Biochemist: The target is Cupin, with this sequence: MRRASLDFEGFFDVRQTTDDAQAAQMTLSPGQSTGGPDNLHADSDQWLYVTSGSGRATVDGEDVRFAAGDLLVIEAGETHEIENDGDEPLETLNLYVPPIY

The starting minibinder is: GLPRLTKKQIRELEETVEEIRRRPLTKEEGKAEARAFYKRLVRDFKQGRLTEEEIISLIRKMDAVAEEKGFLADLI

Predicted starting complex, target first:
């Protein structure tokens, strides 16, 4: 058993890695975004849980809004961009299945 | 599995990160270098050649370079 605490400090930080999955915290400041219209993970699903804040995701061109308590899965090969278009930090837990980083 | 990477091999991975930091790369060249580096780390970790502590340390070093050079957001 391995334990890590998420402090949501910094933009992106891998906190745990196993053979099958990888966990990272990601925090976007107001106005910050990641990804883009051509950004994808070819061989891994990304599970994104919003612990605090809100934002907008564009996944394969479809816009989805999300807030604390929401869980998204971005499947392998789907393009994605995540944006914090609000006024508070967007804090997320991300699982990559299998590991990318 | 395969044997653990030696201390020399770990230093070579760290030097690869420093070479990427020093080279005048375009954003696309930097992204390609970082993606190749992450794939190498994931492979070595799955083969039992890196401990979790070692792979996380190396990921953080590459992330710091990617952030400094302005392309980390484009990898996520």
């Amino acid at each position: 058993m391995r334990r890590a605490s998420l402090d949501f400090e910094g933009f992106f930080d891998v906190r745990q890695t196993t053979d099958d999955a990888q966990a990272a915290q990601m925090t976007l400041s107001p106005g910050q975004s990641t990804g883009g219209p051509d950004n994808l993970h070819a061989d891994s699903d990304q599970w994104l849980y919003v612990t605090s804040g809100s934002g907008r995701a564009t996944v394969d061109g479809e816009d989805v809004r999300f807030a604390a308590g929401d869980l998204l899965v971005i499947e392998a090969g789907e393009t994605h961009e995540i944006e914090n278009d609000g006024d508070e930090p967007l804090e997320t837990l991300n699982l990559y299945v299998p590991p990318i980083y | 599995g395969l044997p653990r990477l030696t201390k020399k091999q770990i230093r070579e991975l760290e030097e690869t990160v420093e070479e990427i930091r020093r080279r005048p790369l375009t954003k696309e060249e930097g992204k390609a270098e970082a993606r190749a580096f992450y794939k190498r780390l994931v492979r070595d970790f799955k083969q039992g050649r890196l401990t979790e502590e070692e792979i996380i340390s190396l990921i953080r070093k590459m992330d710091a370079v990617a952030e400094e050079k302005g392309f980390l957001a484009d990898l996520i």

Structural biologist: Every structure here is predicted, and every binding outcome is inferred from those models rather than measured.

Biochemist: The first trial is Y38N+E67I. What do those binder residues touch, and what happens?

Structural biologist: Tyr38 rests against the target's Tyr101, and Glu67 grazes its Phe11. The pair is predicted to weaken binding sharply. The variant cannot be placed reliably, perhaps because asparagine cannot replace the aromatic contact. The starting design remains the template, the design on which mutations are made and judged.

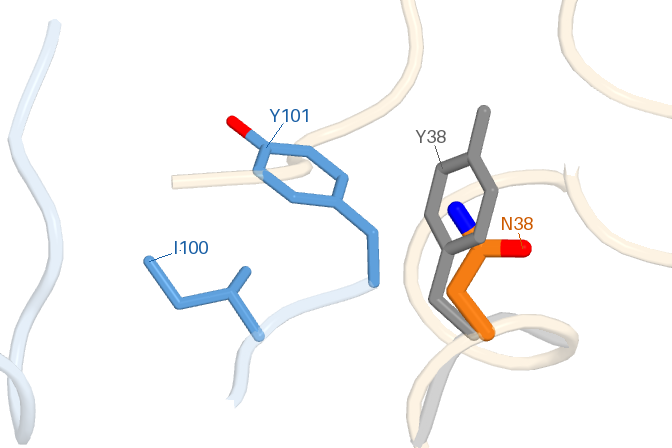
Y38N overlaid on the template's pose near target Ile100 and Tyr101, with the old side chain gray, the new one orange and target residues blue. Dashes in these pictures mark polar contacts in a single prediction; the text follows the consensus of the predictions, so the two can differ.

Biochemist: What about V42Y+I76W?

Structural biologist: Val42 meets target Pro99 and Tyr101. Ile76 nestles among target Phe11, Phe12, Thr34 and Tyr101, its backbone hydrogen bonding to Asn39, His41 and His80. These mutations are predicted to be very harmful. No convincing complex forms, so either larger ring may overfill its space.

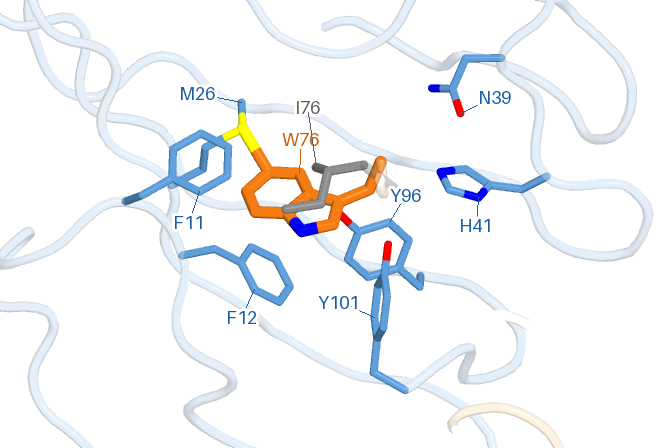
I76W with target Phe11, Phe12, His41 and Tyr101.

Biochemist: How does F45Y+K46G fare?

Structural biologist: In helix 2, Phe45 lies against target Thr17 and Thr18, and Lys46 against Asp19. Binding is predicted to weaken. Tyr45 keeps both contacts and adds a hydrogen bond to the Thr17 backbone, but Gly46 hardly reaches Asp19. Glycine may also loosen the helix, though neither mutation is tested alone.

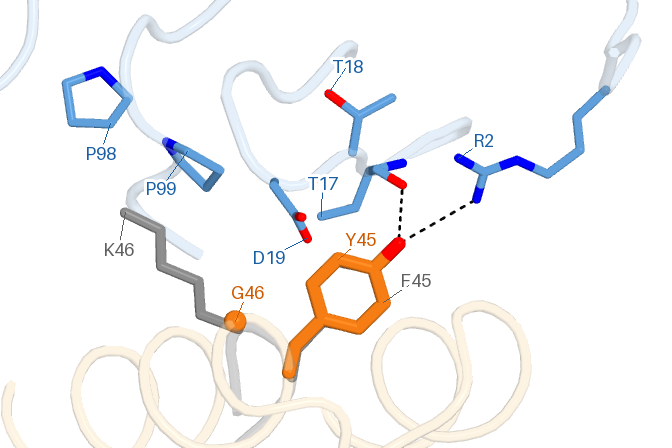
F45Y+K46G with target Thr17, Thr18 and Asp19.

Biochemist: And I56W+D74L?

Structural biologist: Ile56 contacts target Arg15, while Asp74 skims target Gly35 and Asn39. This is predicted to weaken binding greatly. There is no dependable pose to inspect, so crowding by tryptophan is only a guess.

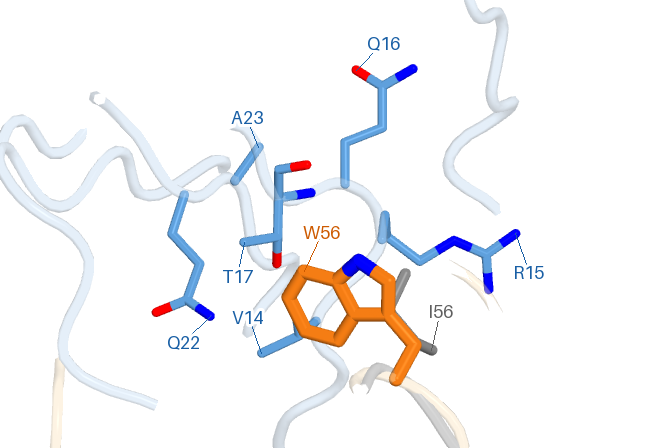
I56W overlaid on the template's pose near target Val14, Arg15 and Gln16.

Biochemist: What does F45L+D74H do?

Structural biologist: It replaces the ring against target Thr17 and Thr18, and the aspartate near Gly35 and Asn39. The combination is predicted to be very harmful. The binder's placement becomes uncertain. Both trials that change Asp74 end this way, hinting at a structural role, but its partner mutations could be responsible.

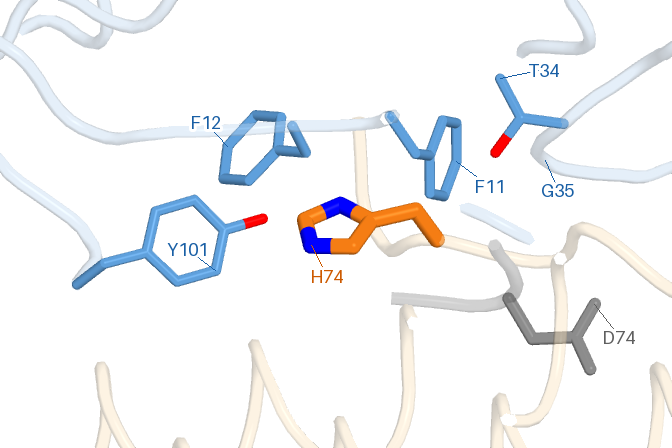
D74H with target Phe11, Thr34 and Gly35.

Biochemist: What happens with I59R+R60K?

Structural biologist: In helix 3, Ile59 touches target Val14 and Tyr101. Arg60 forms a salt bridge with target Asp13, close to the like-charged Arg15. The pair is predicted to weaken binding. Arg59 keeps both contacts and bonds to the Tyr101 backbone, while Lys60 loses the bridge. Binder Arg35 and Lys46 gain hydrogen bonds, but Phe45 and Glu52 each lose a contact. That mixed exchange points to no single cause.

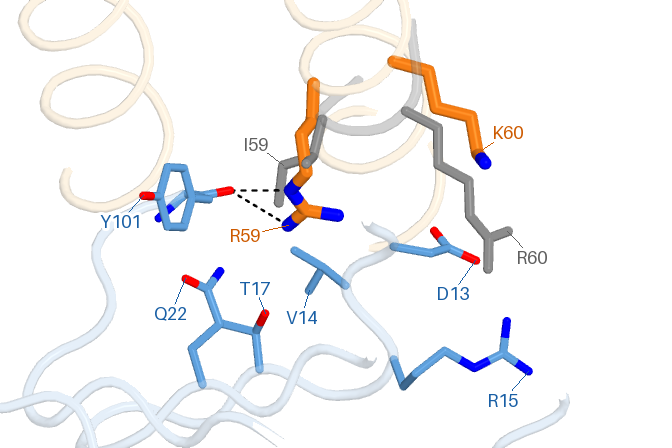
I59R+R60K with target Asp13, Val14, Arg15 and Tyr101.

Biochemist: How about D63F+I76L?

Structural biologist: Asp63 only brushes target Phe12, and Ile76 sits among Phe11, Phe12, Thr34 and Tyr101. This is predicted to strengthen binding, and both mutations enter the template. Phe63 lies against target Phe12, Val14 and Tyr101. Leu76 keeps most of the old contacts, losing Tyr101 and the Asn39 bond. A ring probably suits this nonpolar patch better than a carboxylate, although leucine may contribute too.

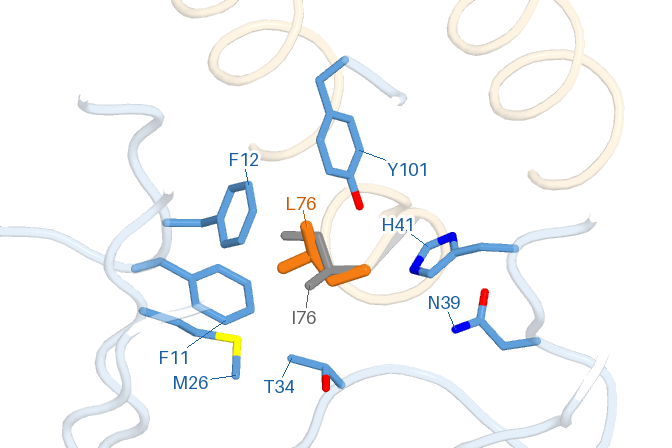
I76L with target Phe11, Phe12, Thr34 and His41.

Biochemist: On that template, what does F45L+R60V do?

Structural biologist: Phe45 still covers target Thr17 and Thr18, and Arg60 pairs with Asp13. Binding is predicted to weaken substantially. Both replacements make only glancing contact, and binder Glu52 loses its bond to the target's Thr17 backbone. Reduced packing and the lost positive charge may both matter.

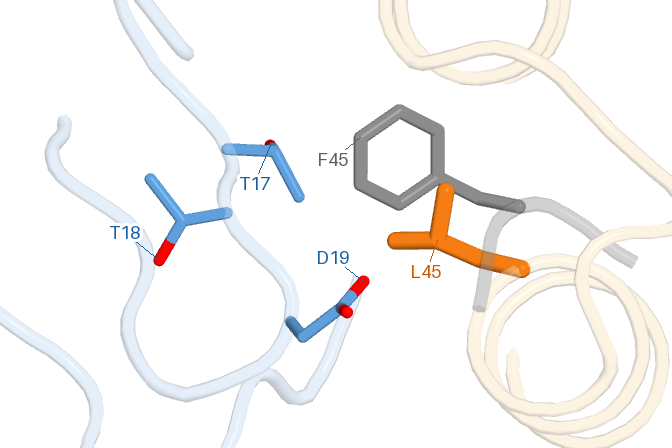
F45L with target Thr17, Thr18 and Asp19.

Biochemist: And E52S+R60I?

Structural biologist: Glu52 forms a salt bridge with target Arg2 and bonds to the Thr17 backbone, while Arg60 pairs with target Asp13. The mutations are predicted to be harmful. Ser52 still touches Arg2 and hydrogen bonds to it, but Ile60 merely skims target Asp13 and Val14. Poorer charge matching is a plausible cause.

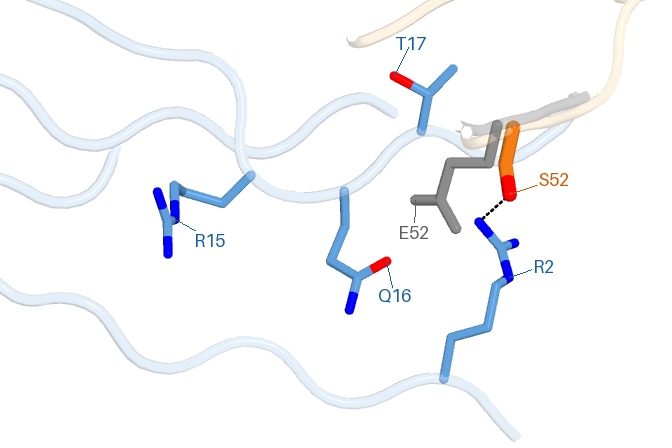
E52S with target Arg2 and Thr17.

Biochemist: What comes of I56V+R60Y?

Structural biologist: In this template Ile56 lightly touches target Val14, Arg15 and Gln16, and Arg60 has its bridge to Asp13. The pair is predicted to weaken binding markedly. Val56 makes no lasting contact, Tyr60 leans on Asp13, and binder Glu52 loses its backbone partner. The ring probably cannot substitute for a positive charge beside aspartate.

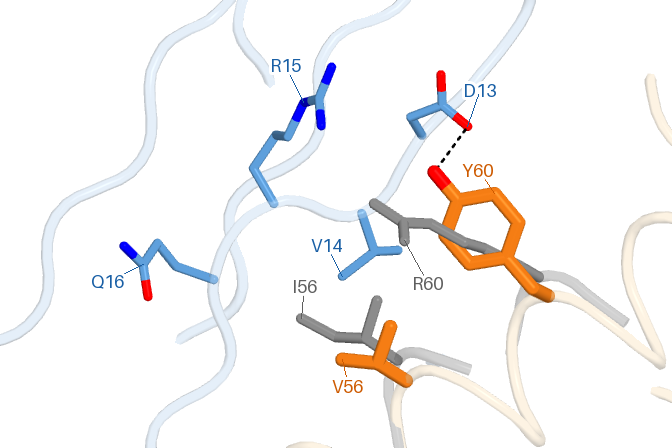
I56V+R60Y with target Asp13, Val14, Arg15 and Gln16.

Biochemist: What about F45V+R60Y?

Structural biologist: The original residues engage target Thr17 and Thr18, and Asp13, respectively. Replacing them is predicted to be very harmful. Val45 falls out of contact, and binder Glu52 loses some of its hold. Tyr60 touches Asp13 and bonds to the target's Val14 backbone, apparently too little compensation.

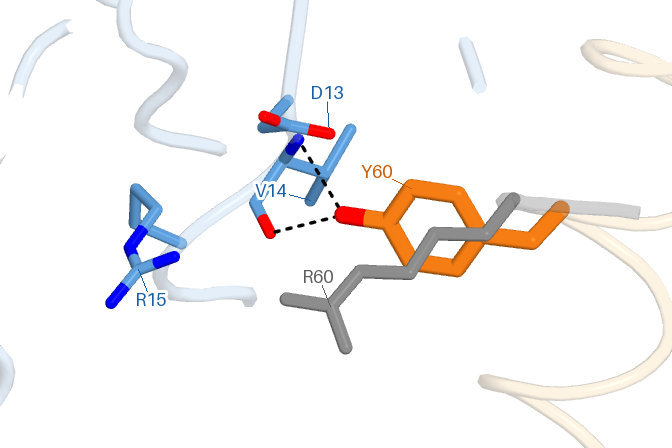
R60Y with target Asp13, Val14 and Arg15.

Biochemist: How does F45T+F63W turn out?

Structural biologist: Phe45 meets target Thr17 and Thr18, and Phe63 covers target Phe12, Val14 and Tyr101. Binding is predicted to weaken severely. No trustworthy pose emerges. Threonine may be too small at one site, or tryptophan too large at the other.

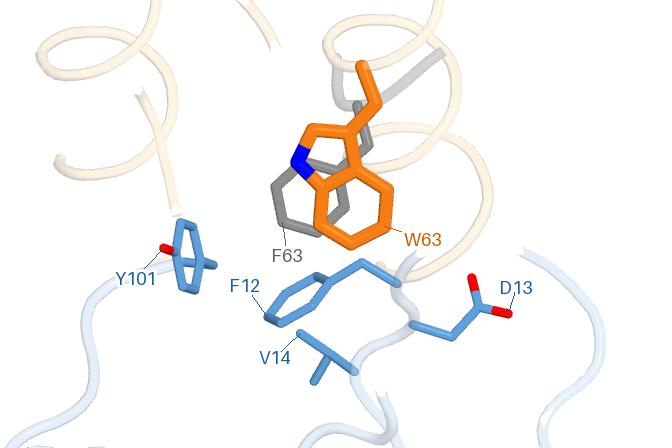
F63W with target Phe12, Val14 and Tyr101.

Biochemist: And R60K+E67N?

Structural biologist: Arg60 pairs with target Asp13, and Glu67 grazes target Phe11. These mutations are predicted to be harmless, but bring no gain, so the template stays. Lys60 only brushes Asp13, and Asn67 remains peripheral. The salt bridge itself therefore seems dispensable here. Since every neutral replacement at binder position 60 accompanies a setback, positive charge may be what counts.

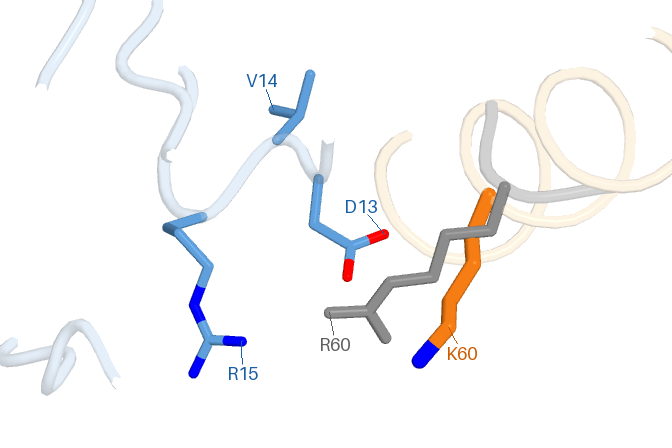
R60K with target Asp13, Val14 and Arg15.

Biochemist: What does F45Y+E52K give?

Structural biologist: Phe45 rests on target Thr17 and Thr18, while Glu52 engages target Arg2 and Thr17. The pair is predicted to weaken binding greatly. Tyr45 preserves the ring's contacts, but Lys52 puts a positive charge beside Arg2. Turning attraction into repulsion is the likeliest explanation.

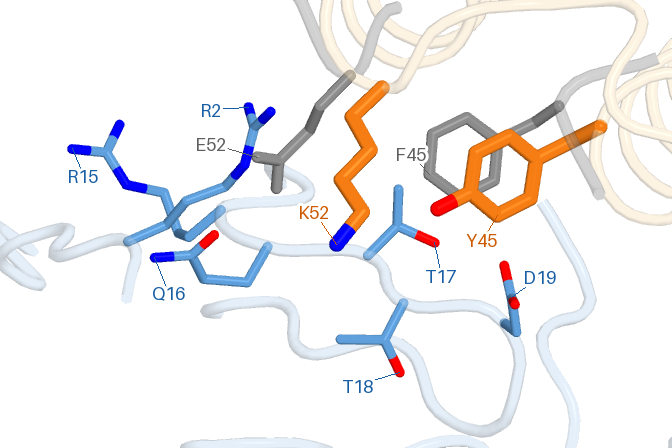
F45Y+E52K with target Arg2, Thr17 and Thr18.

Biochemist: How about Y38F+I55Y?

Structural biologist: Tyr38 lies against target Tyr101, which Ile55 scarcely reaches. The pair is predicted to be helpful, and joins the template. Phe38 retains the aromatic contact. Tyr55 meets target Thr17 and Tyr101, and hydrogen bonds to Gln22 and the Tyr101 backbone. A ring with a hydroxyl plausibly suits this partly polar site, outweighing contacts lost by binder Phe45 and Glu52, although the mutations' effects aren't separated.

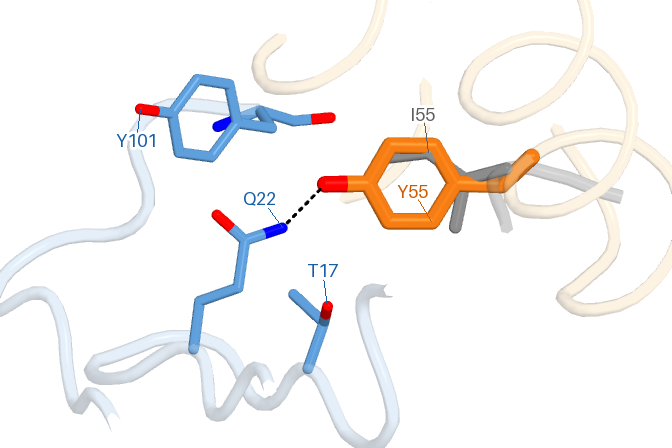
I55Y with target Thr17, Gln22 and Tyr101.

Biochemist: What happens with Q47E+I59R?

Structural biologist: Gln47 has no persistent target contact, and Ile59 touches target Val14 and Tyr101. Binding is predicted to strengthen, so both are carried forward. Glu47 stays off the interface, and Arg59 keeps both contacts, probably through its long hydrocarbon stem. Binder Ala73 gains target Thr34, while binder Phe45, Lys46 and Ile56 lose contacts. None of this clearly explains the gain. I59R was earlier part of a harmful pair, so its partner or the template may matter.

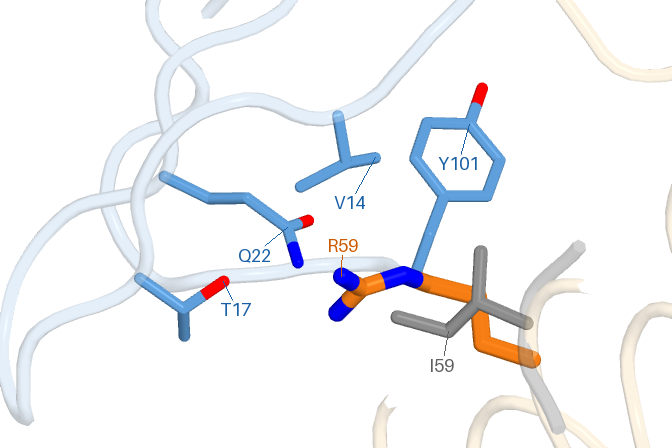
I59R with target Val14, Gln22 and Tyr101.

Biochemist: And F38M+L72Y?

Structural biologist: Phe38 contacts target Tyr101, and Leu72 contacts target Phe11. The change is predicted to be very harmful. The binder finds no reliable placement, possibly because methionine lacks the ring or tyrosine crowds Phe11.

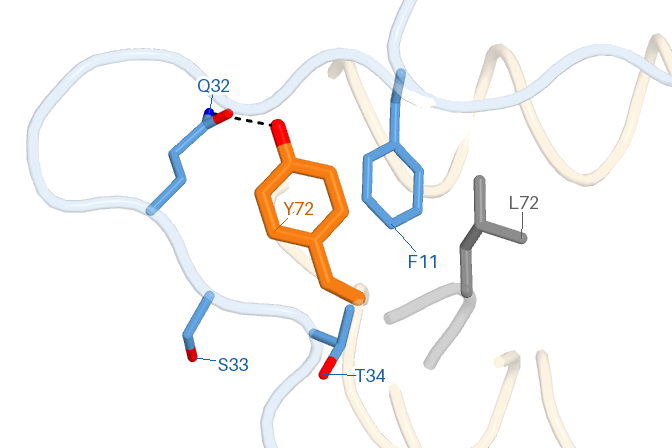
L72Y with target Phe11, Ser33 and Thr34.

Biochemist: What about V42I+I56S?

Structural biologist: Val42 sits against target Pro99, Ile100 and Tyr101, while Ile56 now has no consistent contact. Binding is predicted to stay about level, and the template is unchanged. Ile42 keeps the same neighbours, Ser56 stays clear, and binder Lys46 regains target Asp19. There seems to be room for slightly more bulk at position 42.

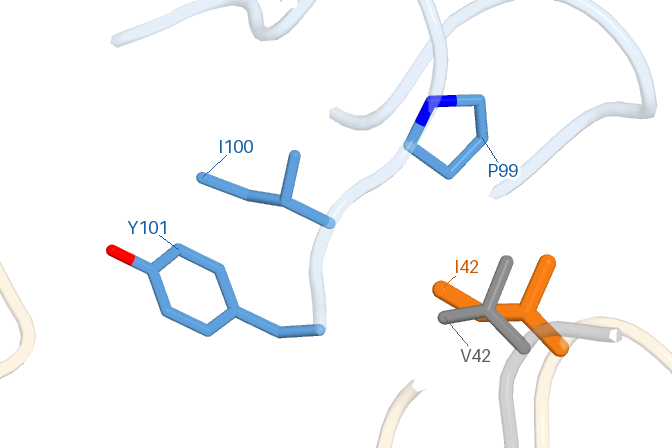
V42I with target Pro99, Ile100 and Tyr101.

Biochemist: How does V42I+A73G fare?

Structural biologist: Val42 has those same neighbours. Ala73 touches target Phe11 and Thr34, and shares a backbone hydrogen bond with Gly35. The pair is predicted to be harmless, without improving on the template. Ile42 keeps its contacts, and Gly73 gives up the packing but retains the bond, suggesting that the backbone matters more there than the methyl group.

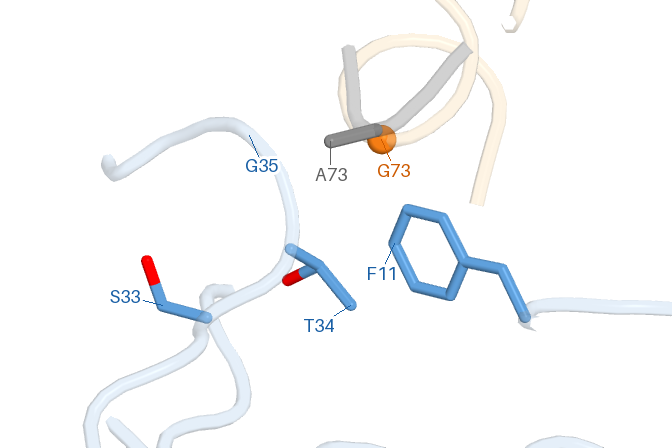
A73G with target Phe11, Thr34 and Gly35.

Biochemist: Which design is best overall?

Structural biologist: The template carrying Y38F+Q47E+I55Y+I59R+D63F+I76L, which has a confidently modelled interface and is predicted to bind far better than the start: GLPRLTKKQIRELEETVEEIRRRPLTKEEGKAEARAFFKRLVRDFKEGRLTEEEYISLRRKMFAVAEEKGFLADLL

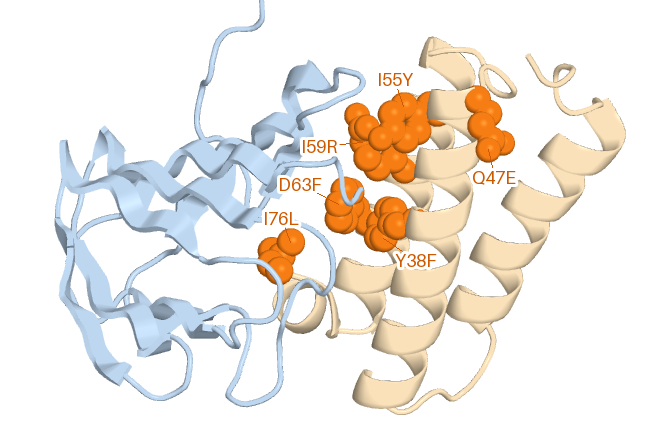
The whole final complex, with the target pale blue, the binder pale orange and side chains that differ from the start as orange spheres.

Biochemist: So what does this target want from a binder?

Structural biologist: The predictions favor covering its aromatic residues Tyr101, Phe11 and Phe12. Around Tyr101, they favor a binder with an aromatic ring at 38, valine or isoleucine at 42, and a tyrosine at 55 that both packs and hydrogen bonds. Position 59 should reach target Val14 and Tyr101, as arginine does in the final design. Binder Phe63, Leu72 and Leu76 provide nonpolar cover for the target's phenylalanines.

They also favor keeping the hydrogen bonds from the binder's backbone: Ala73 to target Gly35, Leu75 to target Tyr101, and Leu76 to target His41 and His80. Binder Arg35 adds bonds to target Asn39 and Leu40. At the binder's edge, glutamate at 52 and a positive residue at 60 look safest, although neither is among the final design's main contacts.

The predictions disfavor tryptophan at binder positions 56, 63 and 76, tyrosine at 42 and 72, losing the ring at 38, replacing Phe45 or Asp74, and placing a positive charge beside target Arg2. Because the mutations all come in pairs, each of these preferences remains an inference.